Minibinder variants against a RidA family protein from Actinomycetes

Target sequence: MLGRVTIERSNPPALHATPGYHHVTKIRADELVMLAGQCPLQPSGELAKGGLTGQTEQVIQNILVALDAAGATPTDVVRTVIYVASPVREQLSAVWTQLNESPLAPAFTSASTLLGVAQLGFPGQLVEIDVTAAL

Starting binder: MKEYKKLLKKLKKVLKEAKEKAEKEGGNNEEAELFIKSAMSYYYMLKEYPGLIKHPPERFVKKYKNSNFPKVKETLEIIEKLYELLKQ

Backbone model:
């Protein structure tokens, strides 16, 4: 039977414990859904207010909309890369916590990368998230 | 939105019961676990972002509507009712 989707998440015992993601996400799927990096812009194109917390909130909403448009849910996400424009490690941790307390939380059980970066592309942008899903 | 909040509480309770029943009925039932996780995602979205997406999740409903997992029909009905309330 062609077309059966499987997503297998595992943590080999020889690797360190993680704060919720899995070291390995292995898939068999018919479709790969790649979102453009999701930015904290409102539908109007204006940057979301409220600093890093408010921007992360907007990115969460934007990802939910984009996944839905592709027929996907957060449980279908197999890869994330989280970019935070901050040299402060605690701000990276705060973003991770906010994401894992949000409706997107299942997305971050897959293979995930969290990075501090110097700059992001839109003026004032503090967060951006790449999301890949498999259907 | 007293009806909406009541349905959300019912959805969470039904999904907790579905998870408990799936665990008791033995083995790794990967499709039941995926259904429950996906439905929990809709629960959290409907709770935290009511109105963000106002149409029911047609692909999700179609995929599971004929499934025999615990609480599938009840779960889908509650989700669809929640989206009906959001049409206002």
């Amino acid at each position: 039977m062609l077309g059966r989707v499987t997503i297998e998440r595992s943590n080999p015992p020889a690797l360190h414990a993680t704060p919720g993601y899995h070291h390995v996400t292995k898939i068999r799927a018919d479709e790969l859904v790649m979102l453009a990096g999701q930015c904290p812009l409102q539908p109007s194109g204006e940057l979301a207010k409220g600093g890093l917390t408010g921007q992360t909130e907007q990115v969460i909403q934007n990802i939910l909309v984009a996944l839905d448009a592709a027929g996907a849910t957060p449980t279908d996400v197999v890869r994330t890369v989280i970019y935070v424009a901050s040299p402060v490690r605690e701000q990276l941790s705060a973003v991770w916590t906010q994401l894992n307390e949000s409706p997107l939380a299942p997305a971050f059980t897959s293979a995930s990368t969290l990075l501090g970066v110097a700059q992001l592309g839109f003026p004032g942008q503090l967060v951006e998230i790449d999301v890949t899903a498999a259907l | 939105m007293k009806e909406y909040k009541k349905l959300l509480k019912k959805l969470k309770k039904v999904l907790k019961e579905a998870k408990e029943k799936a665990e008791k009925e033995g083995g790794n039932n990967e499709e039941a676990e995926l259904f429950i996780k996906s439905a929990m995602s809709y629960y959290y979205m409907l709770k935290e972002y009511p109105g963000l997406i106002k149409h029911p999740p047609e692909r999700f409903v179609k995929k599971y509507k004929n499934s025999n997992f615990p609480k599938v029909k009840e779960t889908l009905e509650i989700i669809e009712k929640l989206y009906e309330l959001l049409k206002q």

All structures here are computed models, and the binding outcomes are predictions from them rather than measurements.

1. L34->R and Y44->F both change binder helix 2, where L34 has no lasting target contact and Y44 rests on target P103. The variant is predicted to be the stronger binder and becomes the parent. R34 forms a salt bridge with target D76, touches V5 and hydrogen-bonds to the A134 backbone, while F44 stays on P103. Binder E30 also pairs with target R4, and binder S38 hydrogen-bonds to target T73. The new polar contacts may explain the gain, though neither mutation is tested alone.

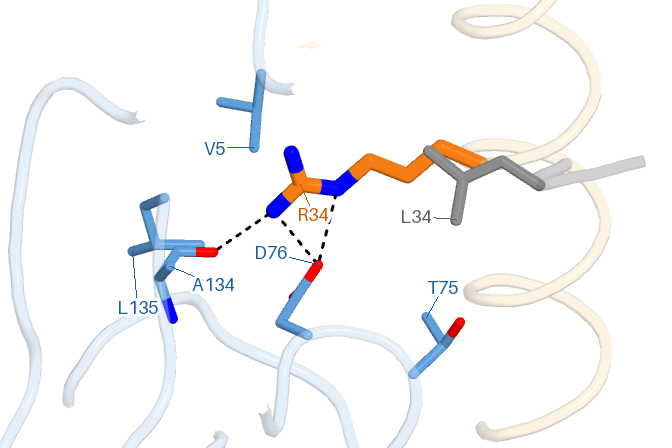
L34->R near target V5, D76 and A134, with the old side chain gray, the new one orange and target residues blue. Only one of the repeated predictions is pictured each time, with dashes for its possible hydrogen bonds; a bond that most other predictions lack is treated as absent in the text.

2. R34->M replaces the arginine that reaches target V5, D76 and A134. The variant is predicted to bind less strongly, so the parent stays. M34 only grazes D76, and binder E30, S38 and R59 lose polar contacts too. A hydrophobic side chain likely suits this acidic spot poorly.

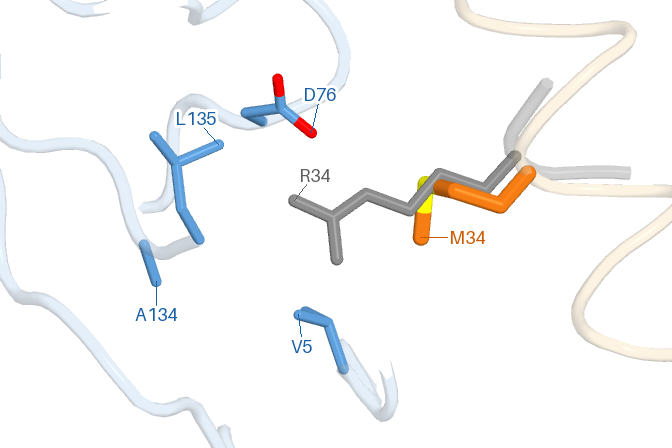
R34->M with target V5, D76, A134 and L135.

3. E48->V changes a helix 2 residue lying against target P103. The binder's predicted hold is much weaker, and the mutation is dropped. No reliable binding arrangement emerges. Short, beta-branched valine may lack the reach for P103 and fit the helix badly.

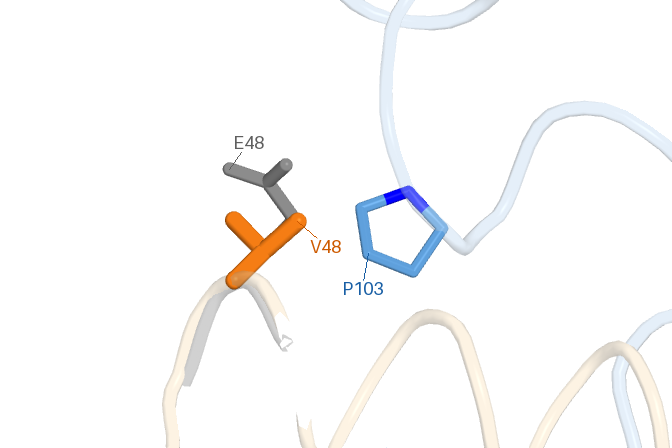
E48->V laid onto the parent's pose, beside target P103.

4. S41->W and M45->V alter helix 2 residues touching target P74 and L64, respectively. Affinity is estimated to be far below the parent's, and neither is kept. The binder's placement becomes uncertain. Tryptophan may crowd P74, or valine may fall short of L64; the two effects cannot be separated.

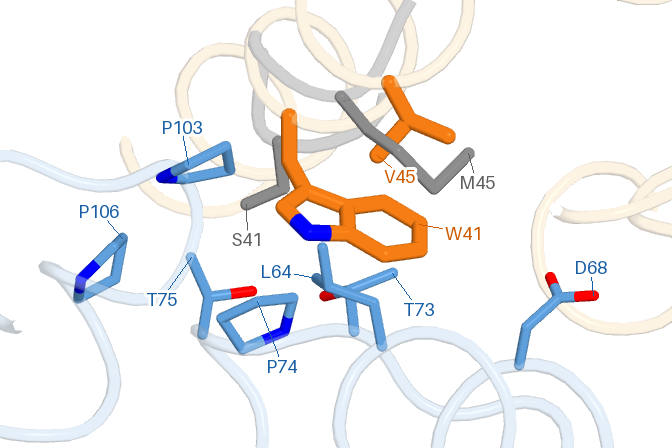
S41->W and M45->V near target L64, T73, P74 and T75.

5. S41->D changes the serine beside target P74, and L52->H changes a binder loop leucine nestled against target Q61, L64 and V65. Together they sharply decrease predicted affinity, and the parent stands. The complex is too uncertain to show contacts, and this variant alone cannot tell which mutation is responsible.

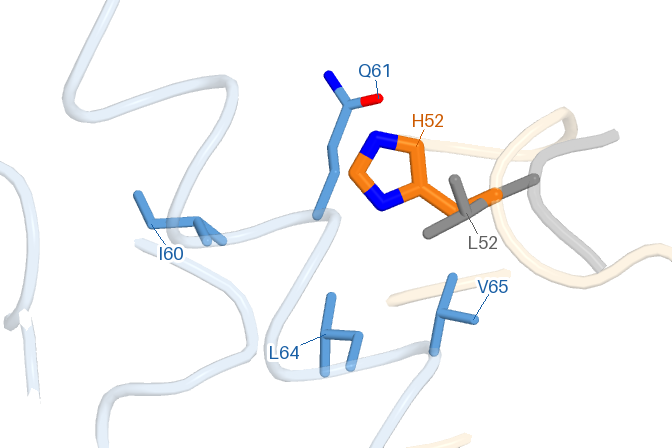
L52->H laid onto the parent's pose, with target Q61, L64 and V65.

6. R34->I swaps out the arginine bridging to target D76. Predicted binding is greatly weakened, so R34 stays. No dependable pose is found. Isoleucine cannot make polar contacts, and its branching may suit the helix less well than methionine does.

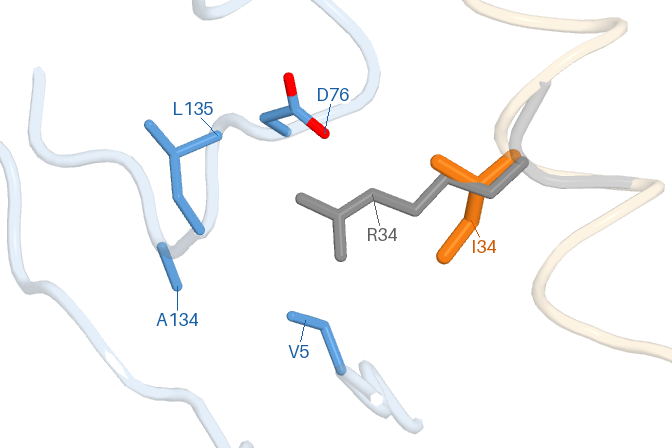
R34->I laid onto the parent's pose, near target V5, D76 and A134.

7. R34->Q and F44->A remove the arginine at target D76 and the ring on target P103. The variant is predicted to be about as strong as the parent, which is retained. Q34 brushes target T75, A44 still meets P103, and binder R59 gains contact with target L135, while binder E30, K37 and S38 lose contacts. The contacts do not explain the tie, but it suggests that neither the salt bridge nor the ring is indispensable.

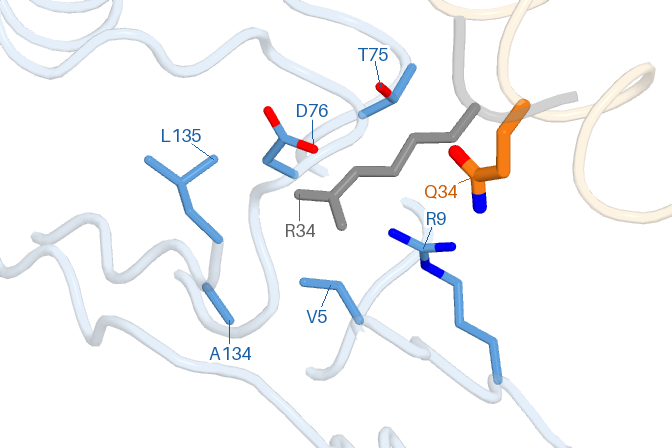
R34->Q with target V5, T75, D76 and A134.

8. S41->D, now alone, replaces the serine touching target P74. The variant is expected to bind much more strongly and becomes the parent. D41 fits against target T73, P74 and T75, hydrogen-bonding to both threonines and to the T75 backbone. Its carboxylate likely caps the start of this short target helix, where backbone amides need acceptors. This also points to L52->H as the trouble in variant 5.

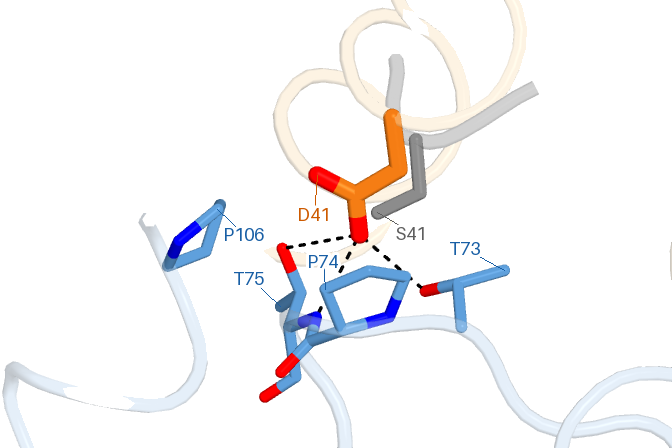
S41->D with target T73, P74 and T75.

9. I53->E changes a binder loop residue resting on target V65 and D68. The modelled hold is much weaker, and I53 is kept. E53 hardly reaches V65, the binder shifts, and binder L52 leaves target L64. Glutamate probably gives up hydrophobic contact while bringing a like charge near D68.

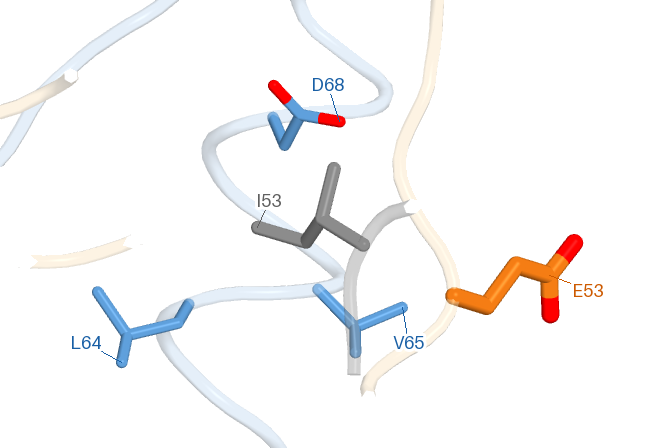
I53->E with target L64, V65 and D68.

10. R59->Q, in binder helix 3, replaces an arginine that forms a salt bridge with target E31 and touches G71 and L135. Estimated affinity is lower, so the parent remains. The binder repositions, with Q59 against target D68 and A69 and making a backbone hydrogen bond to D68. Binder K37, F44 and M45 find new partners, but F44 and E48 leave target P103, and D41 leaves target P74. The salt bridge may have helped set the binder's orientation.

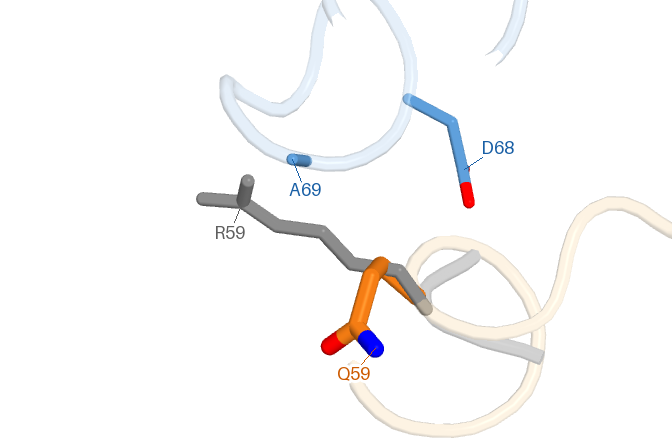
R59->Q near target D68 and A69, with the parent laid onto the variant's pose.

11. I53->K puts lysine in place of the isoleucine on target V65 and D68. The change greatly decreases predicted affinity and is discarded. The model settles on no clear pose, although lysine could in principle pair with D68. With both charges faring badly, hydrophobic contact seems to be what matters here.

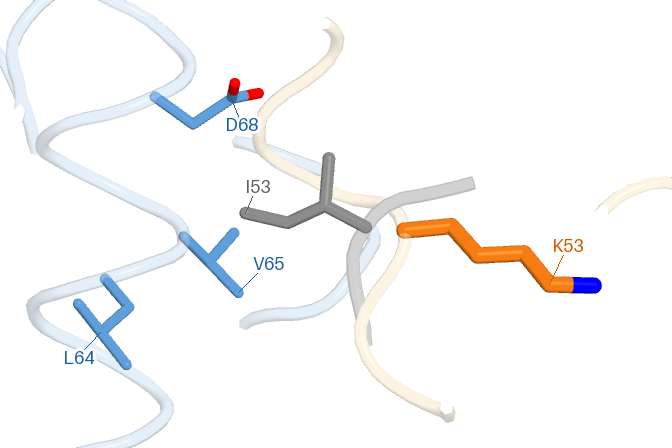
I53->K laid onto the parent's pose, near target V65 and D68.

12. Y49->N replaces a binder loop tyrosine that hydrogen-bonds to target E57 and also lies against I60, Q61, L64 and P103. R59->E reverses the charge facing target E31. Predicted binding is far weaker, and both are dropped. The docking is unreliable. Losing the ring, repelling E31, or both could be the cause.

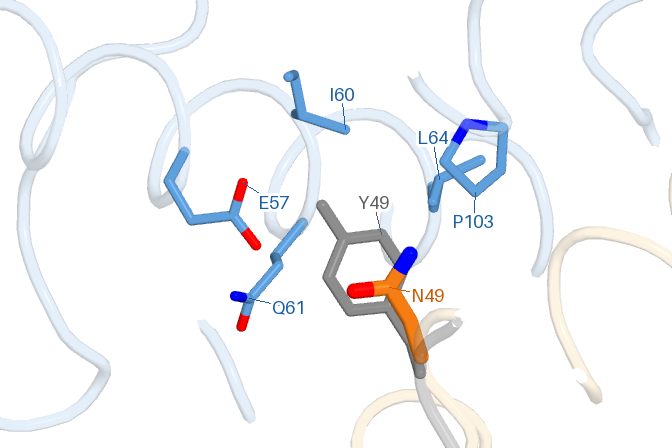
Y49->N laid onto the parent's pose, with target E57, I60, Q61, L64 and P103.

13. L52->F enlarges the loop residue against target Q61, L64 and V65. The variant is predicted to be much the weaker binder, so L52 stays. Its position on the target is unresolved. Phenylalanine is hydrophobic too, so shape probably matters: like histidine, it may be too broad and rigid here.

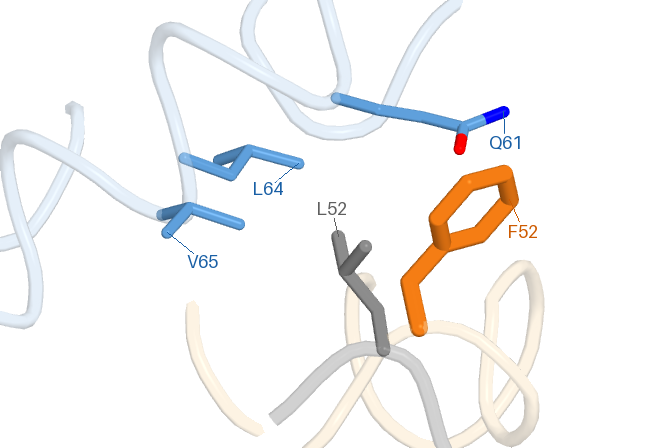
L52->F laid onto the parent's pose, with target Q61, L64 and V65.

14. E48->R reverses the charge of the residue beside target P103. The variant is predicted to bind more strongly and becomes the parent. R48 keeps the P103 contact and adds a salt bridge to target E57. Arginine likely supplies the length that valine lacked, along with a charge that complements E57.

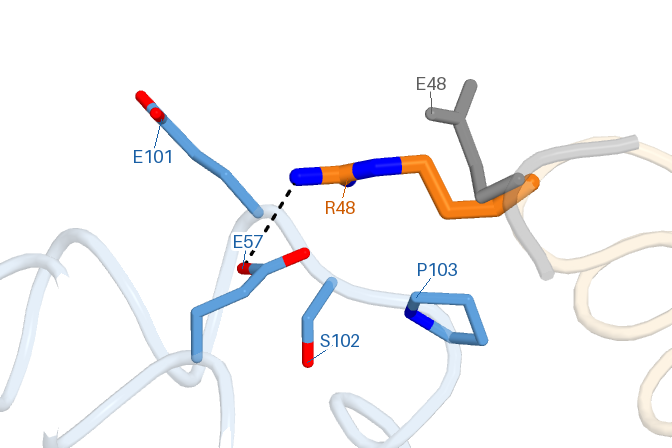
E48->R with target E57 and P103.

15. R34->L and R59->N remove the arginines paired with target D76 and E31, respectively. The predicted hold is much weaker, and the parent is kept. No trustworthy complex results. Earlier single mutations at each position were unfavorable, so both may contribute.

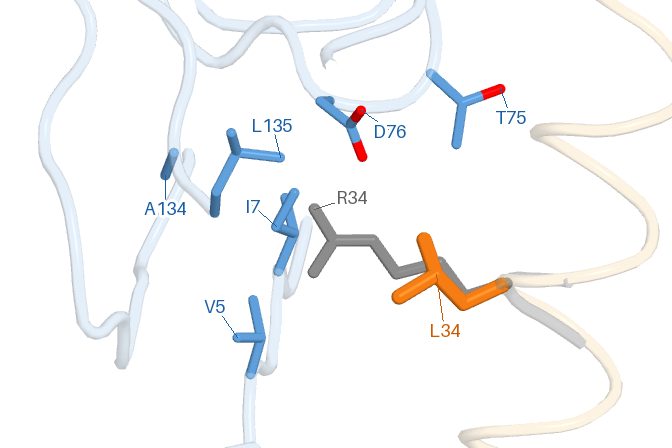
R34->L laid onto the parent's pose, near target V5, D76 and A134.

16. E30->D shortens a helix 2 residue that, in this parent, only skims target T6. Affinity is estimated to be close to the parent's, and the mutation is not carried forward. D30 makes glancing contact with target R4, so the position appears peripheral.

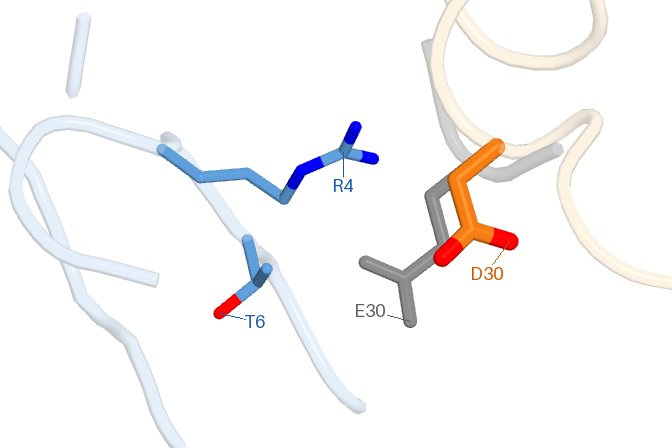
E30->D with target R4 and T6.

17. Y49->K replaces the tyrosine lying among target E57, I60, Q61, L64 and P103. The change sharply decreases predicted affinity and is not kept. The binder has no well-defined placement. A possible pairing with E57 seems unable to make up for the ring's broad contact.

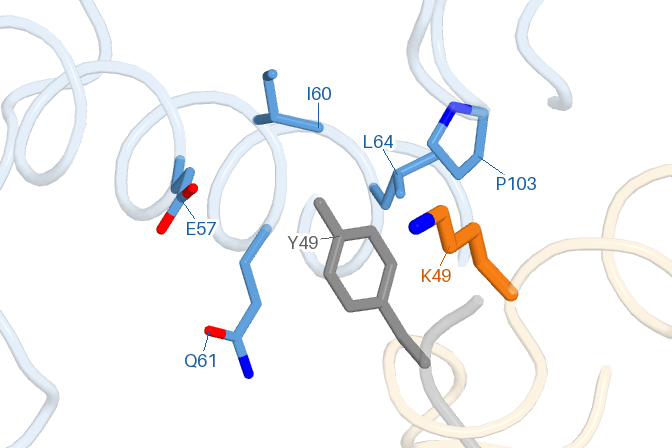
Y49->K with target E57, I60, Q61, L64 and P103.

The best design is variant 14, which carries L34->R, S41->D, Y44->F and E48->R. It is predicted to bind far more strongly than the starting binder, with a confidently modelled interface.

Final binder: MKEYKKLLKKLKKVLKEAKEKAEKEGGNNEEAERFIKSAMDYYFMLKRYPGLIKHPPERFVKKYKNSNFPKVKETLEIIEKLYELLKQ

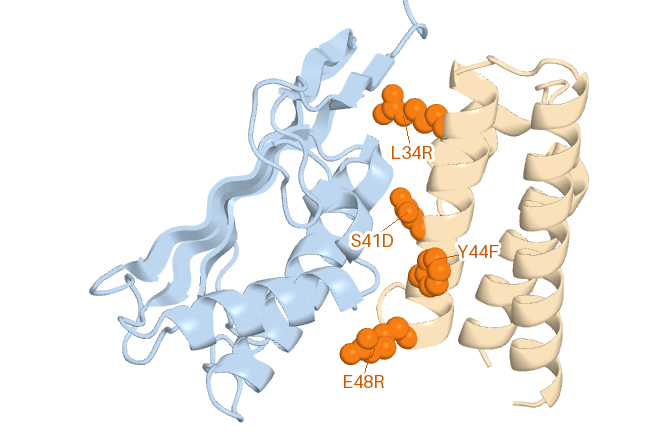
The whole final complex, with the target pale blue, the binder pale orange and the side chains that differ from the start as orange spheres.

The predictions favor a largely hydrophobic core on the target helix running from E57 to D68. Binder Y49 supplies a ring and a hydrogen bond to target E57, while binder L52 and I53 cover target L64 and V65 with aliphatic side chains. Binder M45 also rests on target L64, though it is never changed alone.

Around this core, they favor aspartate at binder position 41, facing target T73 to T75, which gives the largest single predicted gain. They also favor arginines at binder positions 48, 59 and 34, opposite target E57, E31 and D76. Position 34 may tolerate glutamine, and positions 30 and 44 appear forgiving.

In the binder, the predictions argue against charge at 53, rings at 52, losing the tyrosine at 49, valine at 48, hydrophobic residues at 34, and shorter neutral or acidic residues at 59.